# A nanobody against a phage-related protein from Bacteroidota

The target was a phage-related protein from Bacteroidota, or possibly one domain of it.

Target sequence: MDYKFKVEFLEPVIEFLESLDEKSREKILYNIWKSRSVNDNELFKKLDNEIWEFRTLYNKQYFRLFAFWDKSNKQDTIVISTHGIIKKTDKTPKVEIERAESLRIKYFNEKK

Starting nanobody, numbered sequentially along the chain: EVQVVESGGGLVQPGGSLRLSCAASGFSFSSPLVTLGWYRQAPGNQHERVAIIFSDGYTYYPDSVKGRFTISRDNAKNTGYLQMNSLKSEDTAVYYCATEVADNWLNPVDYWGQGTQVTVSS

Co-folded model of the target and the binder:
């Protein structure tokens, strides 16, 4: 199917999703797959620099999966999700953005 | 085995209507991570998506068909539909239904039908 981008998960995302109940995981995945077709800042939003977040509100919990774009492949535009959190405050913690940036740098260094 | 099969194509005059069907087997449209899309391809062109419906009923259409085409599904019949109204000659193409099936957080897998011809001609 013709999506705007593909999504790949780094291991911390898989571990995060496995830690959740089935319904929360299903809602998060539904929103991620929908964001490939629908432009909506409530689904997928730019934070700072190179870091983006997938967004889900379910069962009064705010889920955030951090991500970045990999446009190095001529054939595919890929979004790499680095890790996930359940947000505790109105603001995204700076430490989580810094973690995502560190994982992004590591990802591109290992492609060399 | 997961399968989708289109039907309902044919010859229709400009301004006419046609309803395509997409019969599914090996999975259920009521599943929470199933997406249905309709695509078309005219000779010499790349295929384009003309409608998509998500498991919660959200739909999207490109401007070329918006207001004329309606995607739907009937979970009891495990069948998707594309209602095409006010057809134009530029709607002439092979139409495909495609479904994306995911099992929880597993990578989605695409399944495509064989296509059904729609011809809009005087």
């Amino acid at each position: 199917m013709d999506y705007k981008f593909k999504v790949e998960f780094l291991e911390p995302v898989i571990e995060f999703l496995e830690s959740l109940d089935e319904k929360s995981r299903e809602k998060i995945l539904y929103n991620i797959w929908k964001s490939r077709s629908v432009n909506d800042n409530e689904l997928f939003k730019k934070l700072d620099n190179e870091i983006w977040e997938f967004r889900t509100l379910y069962n009064k919990q705010y889920f955030r999966l951090f991500a970045f774009w990999d446009k190095s492949n001529k054939q595919d535009t890929i979004v790499i999700s680095t890790h996930g959190i359940i947000k505790k405050t109105d603001k995204t913690p700076k430490v989580e953005i810094e973690r995502a940036e560190s994982l992004r740098i590591k990802y591109f260094n290992e492609k060399k | 085995e997961v399968q989708v099969v289109e039907s309902g194509g044919g010859l229709v005059q400009p301004g006419g209507s046609l309803r395509l069907s997409c019969a599914a087997s090996g999975f259920s449209f009521s599943s929470p991570l199933v997406t249905l899309g309709w695509y078309r391809q005219a000779p010499g062109n790349q295929h384009e998506r003309v409608a998509i419906i998500f498991s919660d009923g959200y739909t999207y259409y490109p401007d070329s068909v918006k207001g004329r085409f309606t995607i739907s599904r009937d979970n009891a019949k495990n069948t998707g539909y594309l209602q095409m109204n006010s057809l134009k000659s530029e709607d002439t193409a092979v139409y495909y239904c495609a479904t994306e099936v995911a099992d929880n957080w597993l990578n989605p897998v695409d399944y495509w039908g064989q296509g059904t011809q729609v011809t809009v001609s005087s």

All structures and binding effects here are model predictions, and experiments might show something different.

## The CDRs around the target's helices and N-terminus

Relative to the starting design, which served as the reference, Tyr58Arg/Asn104Pro/Pro108Ala greatly weakened the predicted association. Tyr58 in CDR2 had rested against target Lys34 and Val38. In CDR3, Pro108 had met target Trp33, while Asn104 made only glancing contacts. The mutant could not be placed reliably. An arginine near the target's lysine may have been repelled, but that change was not tested alone.

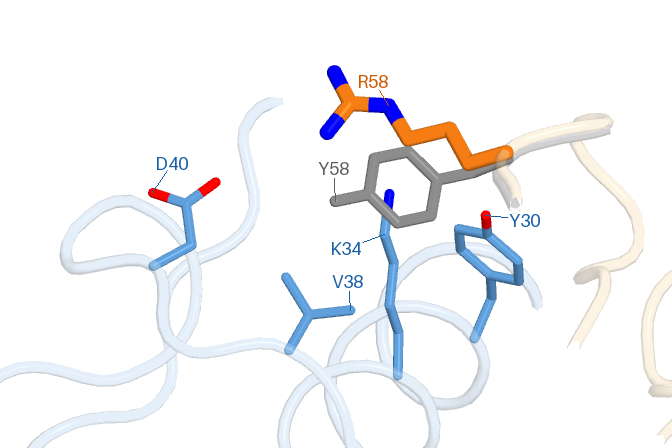
Tyr58Arg laid onto the earlier design's pose, with the old side chain gray, the new one orange and target Tyr30, Lys34, Val38 and Asp40 blue. Dashes in these pictures mark polar contacts in a single prediction; the text follows the consensus of the predictions, so the two can differ.

The Leu36Ile/Ser55Gly/Asp110Gly mutant was predicted to bind worse than the reference. Leu36 in CDR1 and Ser55 in CDR2 had only grazed the target, whereas Asp110 in CDR3 had lain against target Met1 and hydrogen-bonded to its backbone. Glycine has no side chain to do this, a plausible cost, although the mutant's binding geometry was uncertain and the other changes may have contributed.

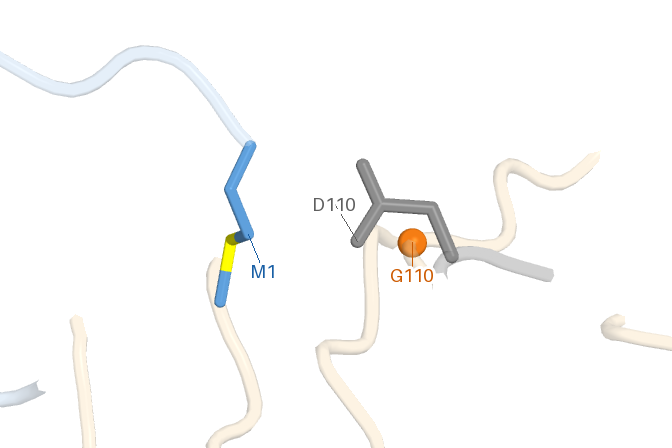
Asp110Gly beside target Met1.

Under Thr35Gln, the modelled interaction was essentially unaffected. In CDR1, the longer glutamine turned a marginal touch on target Met1 into packing, and binder Asp110 gained a hydrogen bond to target Tyr3. These added contacts brought no evident benefit, and Thr35 was kept.

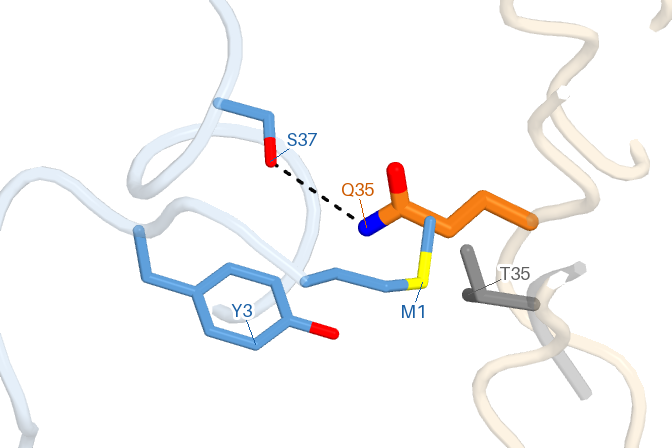
Thr35Gln with target Met1, Tyr3 and Ser37.

Against the reference, Glu100Asp lost on predicted affinity. Glu100 in CDR3 had formed a salt bridge with target Arg36, hydrogen-bonded to target Tyr3 and packed against that tyrosine and target Met1. Aspartate keeps the charge but is one methylene shorter. No dependable pose emerged, but the result suggested that the acid needed glutamate's reach.

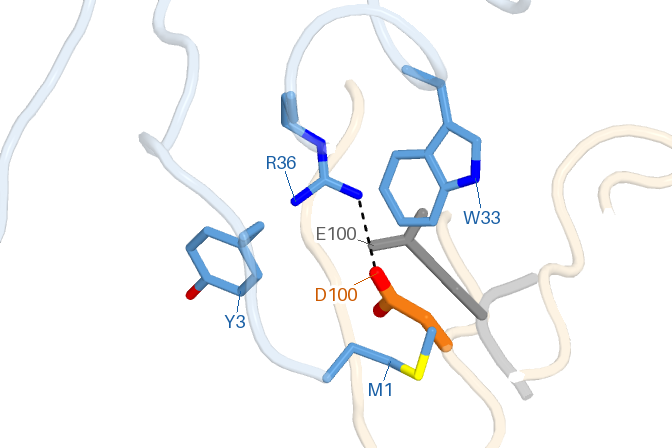
Glu100Asp with target Met1, Tyr3, Trp33 and Arg36.

For Ser55Arg/Asp56His/Tyr58Lys, the computed affinity declined sharply. In CDR2, Asp56 had packed against and hydrogen-bonded to target Tyr30, Ser55 had brushed the same ring, and Tyr58 had covered target Lys34 and Val38. The mutant's placement was unresolved. Removing an acid and adding basic side chains near the target's lysine probably created a charge mismatch.

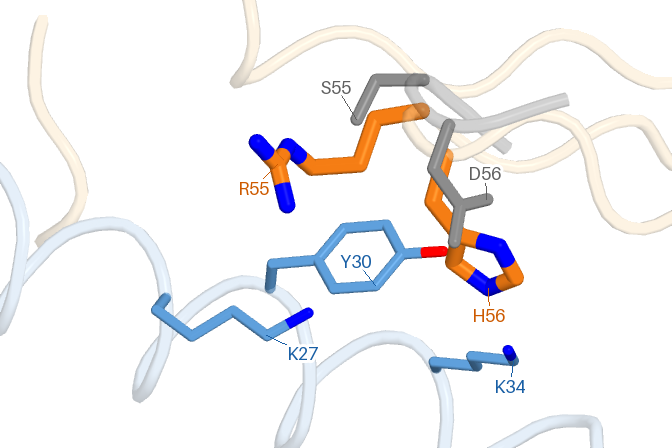
Asp56His and Ser55Arg laid onto the earlier design's pose, with target Lys27, Tyr30 and Lys34.

Relative to the reference, Leu33Gln weakened the predicted association. Leu33 in CDR1 had nestled against target Leu29 and Tyr30. A polar amide presumably suited this hydrophobic patch less well, though there was no trustworthy pose to confirm it.

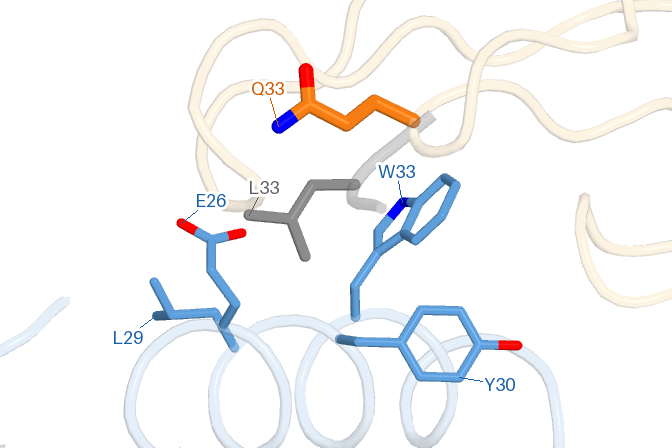
Leu33Gln with target Glu26, Leu29, Tyr30 and Trp33.

The Glu100Val mutant was predicted to bind far worse. It could not be positioned with confidence, but valine can supply neither the salt bridge to target Arg36 nor the hydrogen bond to target Tyr3. Since aspartate had cost less, both charge and length appeared to matter.

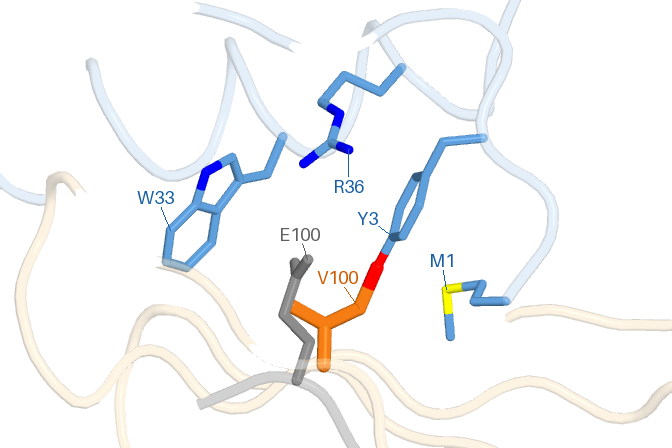
Glu100Val with target Met1, Tyr3, Trp33 and Arg36.

## The rim and the surface around target Trp33

Under Tyr60Glu, the modelled interaction was strongly favoured. Tyr60 in CDR2 had made no lasting contact, whereas glutamate packed against target Val38. No salt bridge appeared, and this modest contact did not readily explain so large a gain. The mutant became the reference.

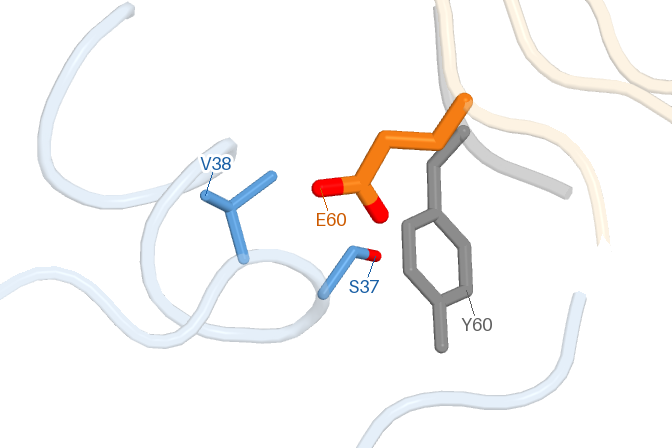
Tyr60Glu with target Ser37 and Val38.

Against this new reference, Ser31Lys/Pro32Thr/Asn107Asp lost heavily on predicted affinity. Pro32 in CDR1 had leaned on target Glu26, and Asn107 in CDR3 had skimmed target Trp33. None of the new residues held a steady contact. Nearby, binder Leu33 shifted from target Leu29 to Glu26, and binder Thr35 and the Ser55 backbone replaced Asp56 in hydrogen bonding to target Tyr30. Binder Arg49 also lost its bond to the backbone of target Asp2. Removing the rigid proline may have reshaped CDR1, but its effect was not isolated.

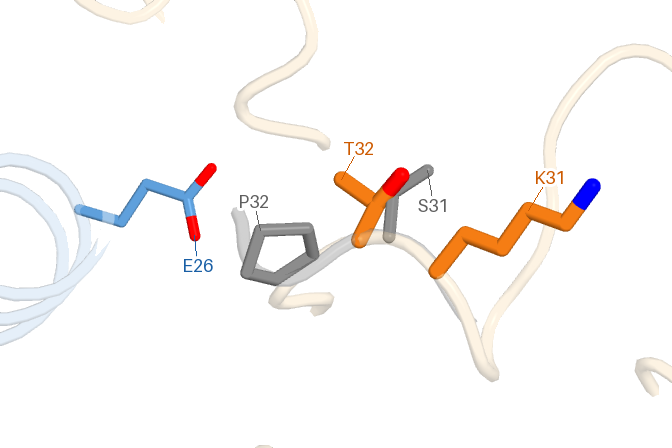
Pro32Thr and Ser31Lys with target Glu26.

For Ile52Leu/Asn104Asp/Pro108Phe, the computed affinity improved. Where Pro108 had reached only target Trp33, phenylalanine lay against target Tyr3, Lys6, Trp33 and Arg36. Binder Leu33 and Phe54 also gained packing on that tryptophan, and Thr35 hydrogen-bonded to it. In exchange, binder Pro32 and Leu33 stopped packing against target Glu26 and Tyr30, respectively, and binder Arg49 lost its bond to target Asp2.

Leu52 in CDR2 touched target Met1 more lightly than isoleucine had, and binder position 104 remained peripheral. The broad aromatic ring was thus the likeliest contributor, though it was never tested alone. All three changes joined Glu60 in the reference.

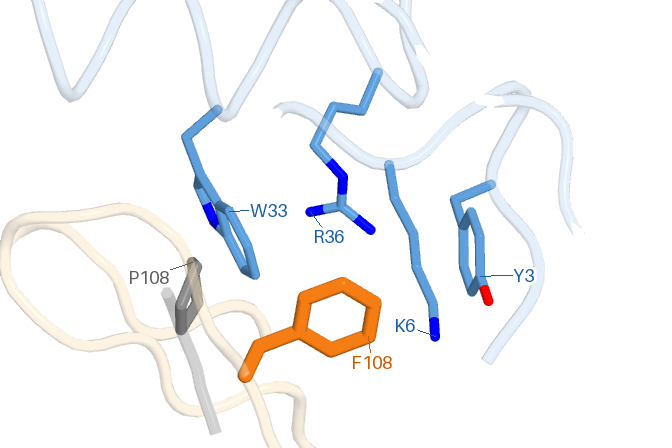
Pro108Phe with target Tyr3, Lys6, Trp33 and Arg36.

## Contacts with target Lys34 and Arg36

Relative to the updated reference, Phe54Met/Glu60Met/Glu100Arg greatly weakened the predicted association. Phe54 in CDR2 had spanned target Tyr30, Trp33, Lys34 and Val38, while binder Glu60 by now only grazed target Ser37 and Val38. Binder Glu100 had paired with target Arg36, so reversing its charge probably introduced repulsion. Without a reliable pose or separate tests, this could not be distinguished from the cost of the methionines.

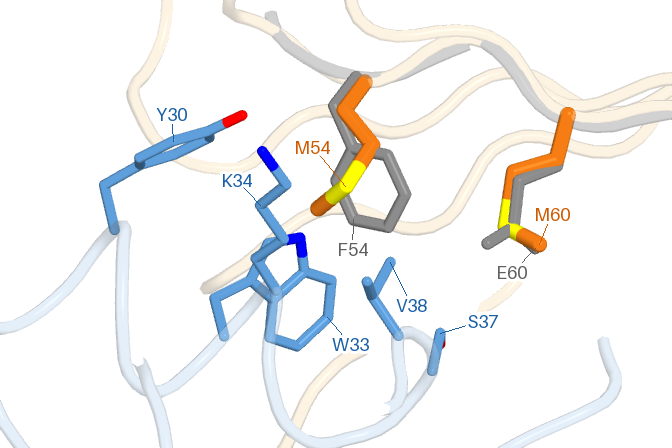
Phe54Met and Glu60Met laid onto the earlier design's pose, with target Tyr30, Trp33, Lys34, Ser37 and Val38.

The Asp56Trp mutant was predicted to bind much worse. In the reference, Asp56 had combined its hydrogen bond to target Tyr30 with a salt bridge to target Lys34. No convincing arrangement was found for the mutant. A bulky, neutral indole cannot form that ion pair and may also have crowded the helix.

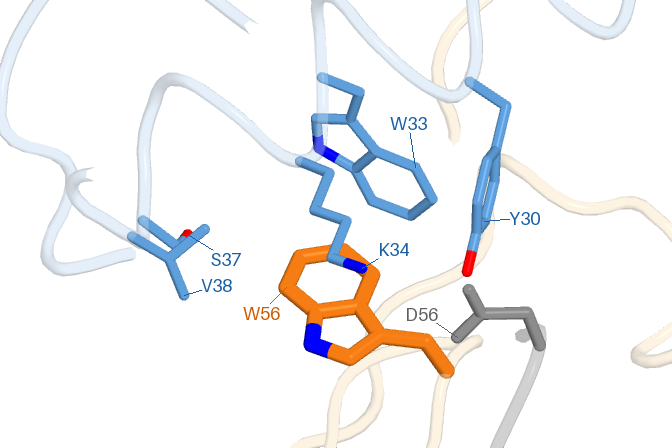
Asp56Trp with target Tyr30, Trp33, Lys34, Ser37 and Val38.

Under Val34Trp/Ala98Tyr/Phe108Arg, the modelled interaction was strongly disfavoured. Arg108 still packed against target Tyr3 and Trp33, even hydrogen-bonding to the tyrosine, but it brought positive charge close to target Lys6 and Arg36. In CDR1, Trp34 gained a backbone hydrogen bond with target Trp33. In CDR3, Tyr98 met target Asp2 where alanine had met Met1, and framework Tyr39 of the binder also lost its packing on that methionine. Repulsion and a disturbed N-terminal contact may together have outweighed the new bonds.

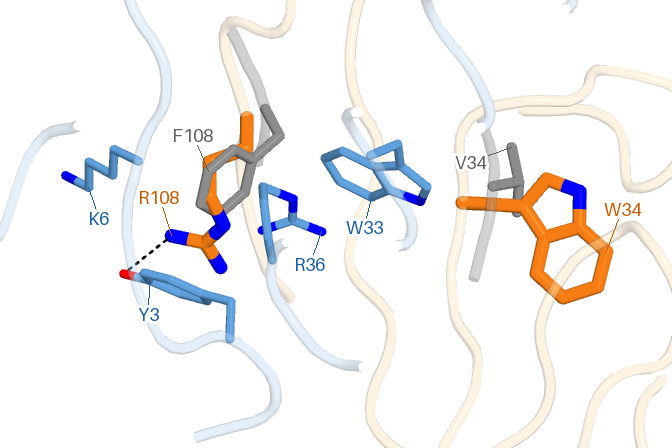
Phe108Arg and Val34Trp with target Tyr3, Lys6, Trp33 and Arg36.

## The hydrophobic face and its neighbours

Against the reference, Leu33Ile lost on predicted affinity. Both side chains rested on target Trp33, and binder Trp105 even gained contact with target Glu18, so the contacts did not explain the loss. Isoleucine branches closer to the backbone and may have fitted CDR1 less comfortably.

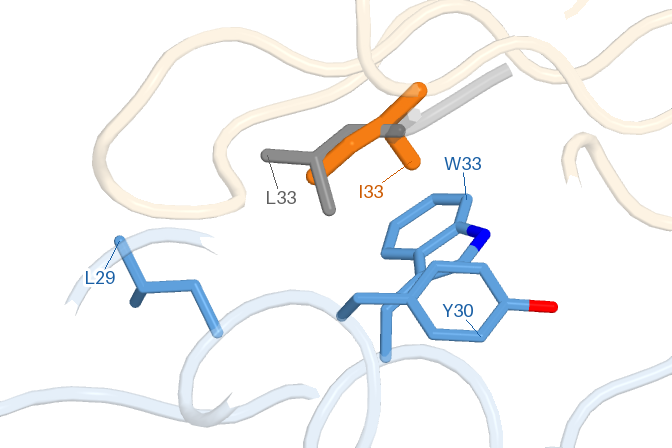
Leu33Ile with target Leu29, Tyr30 and Trp33.

For Glu60Asn/Trp105Tyr/Phe108Pro, the computed affinity declined. Trp105 in CDR3 had sat on target Phe9, Ile14 and Leu17, whereas tyrosine lay against target Arg25 and Leu29. Pro108 retained only target Trp33, and Asn60 had no stable partner. Reduced hydrophobic coverage was a reasonable explanation, even though binder Arg49 regained its bond to target Asp2, but no single change could be blamed.

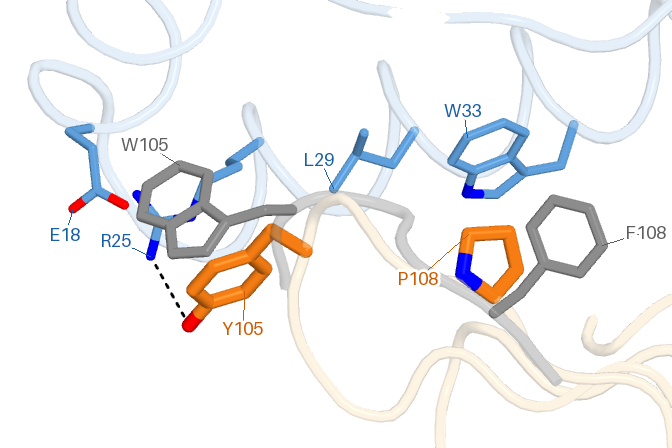
Trp105Tyr and Phe108Pro with target Glu18, Arg25, Leu29 and Trp33, the old binder laid onto the new pose.

Relative to the reference, Pro32Arg/Val34Asp/Leu106Trp greatly weakened the predicted association. Leu106 in CDR3 had fitted among target Val7, Phe9, Leu29, Ile32 and Trp33. Tryptophan reached only Phe9, suggesting that it was too large for this pocket. In CDR1, Arg32 formed a salt bridge with target Glu26, while Asp34 lost valine's light touch on target Trp33. Binder Leu33 and Ala102 also came off that tryptophan, a rearrangement to which any of the changes could have contributed.

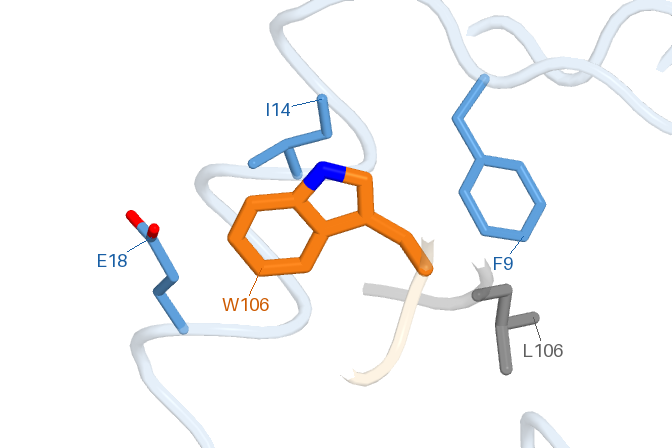
Leu106Trp with target Phe9, Ile14 and Glu18, the old binder laid onto the new pose.

The Trp105Ile mutant was predicted to bind far worse. Isoleucine kept contact with target Phe9 and Leu17 but exchanged Ile14 for Arg25. Farther away, binder Leu33, Thr35 and Phe54 all lost their interactions with target Trp33, although binder Arg49 and Glu100 gained hydrogen bonds near the target's N-terminus. Hydrophobicity alone was apparently insufficient, and the large indole may have helped orient the whole nanobody.

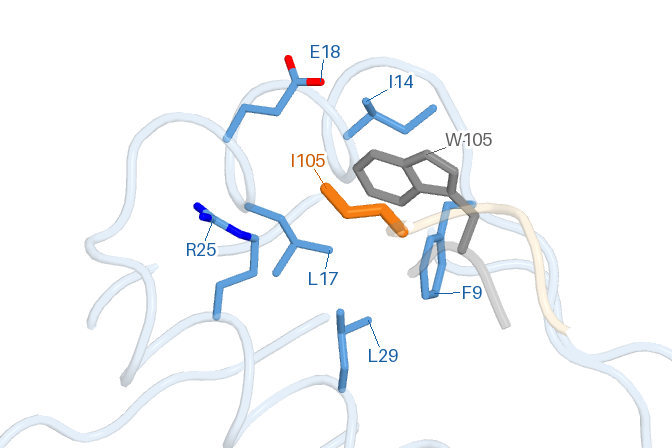
Trp105Ile with target Phe9, Ile14, Leu17, Glu18, Arg25 and Leu29.

Under Thr35Glu/Ser55Arg/Tyr58Leu, the modelled interaction was strongly disfavoured. The changes removed the hydroxyl that had bonded to target Trp33, put a long cation where serine had brushed target Tyr30, and took away the ring covering target Lys34 and Val38. Any of these could have mattered, and the mutant's pose was too uncertain to decide among them.

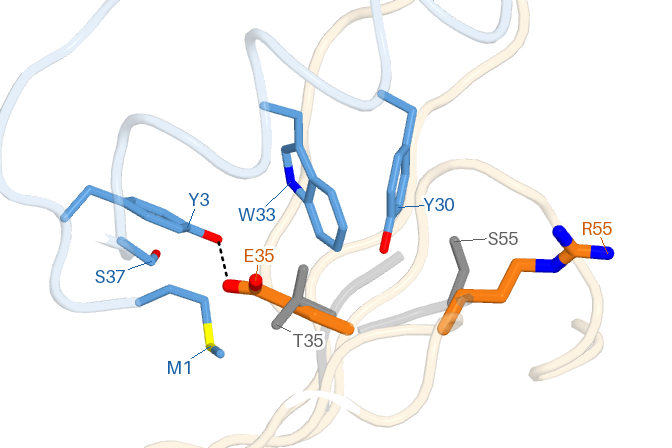
Thr35Glu and Ser55Arg with target Met1, Tyr3, Tyr30, Trp33 and Ser37.

## The interface as a whole

The best design carried Ile52Leu/Tyr60Glu/Asn104Asp/Pro108Phe. It was predicted to bind far better than the starting nanobody, and its interface was modelled with confidence.

Final sequence: EVQVVESGGGLVQPGGSLRLSCAASGFSFSSPLVTLGWYRQAPGNQHERVALIFSDGYTEYPDSVKGRFTISRDNAKNTGYLQMNSLKSEDTAVYYCATEVADDWLNFVDYWGQGTQVTVSS

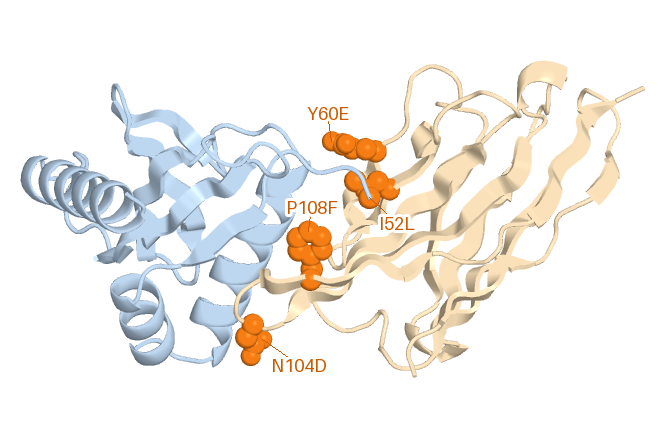
The whole final complex, with the target pale blue, the binder pale orange and side chains that differ from the start as orange spheres.

The predictions favoured a CDR3 with closely fitting hydrophobic side chains: Trp105 on target Phe9, Ile14 and Leu17, Leu106 in the adjoining pocket, and Phe108 against target Tyr3 and Trp33. Of these, only Trp105 was tested alone. Binder Leu33, Phe54 and Tyr58 extended the packing along the target's Trp33 helix, with leucine preferred to glutamine or isoleucine at position 33. Binder Tyr39, Ala98, Asp110 and Trp112 held target Met1.

Beside this core, the predictions favoured acids on the binder: Asp56 for target Tyr30 and Lys34, the longer Glu100 for target Arg36, and Glu60 at the rim, whose large benefit remained unexplained. They argued against shortening Glu100, removing either salt bridge or replacing Trp105 with a smaller aliphatic residue. More tentatively, since the evidence came from combined changes, they disfavoured extra bulk at binder position 106 and positive charge facing target Lys6, Lys34 or Arg36.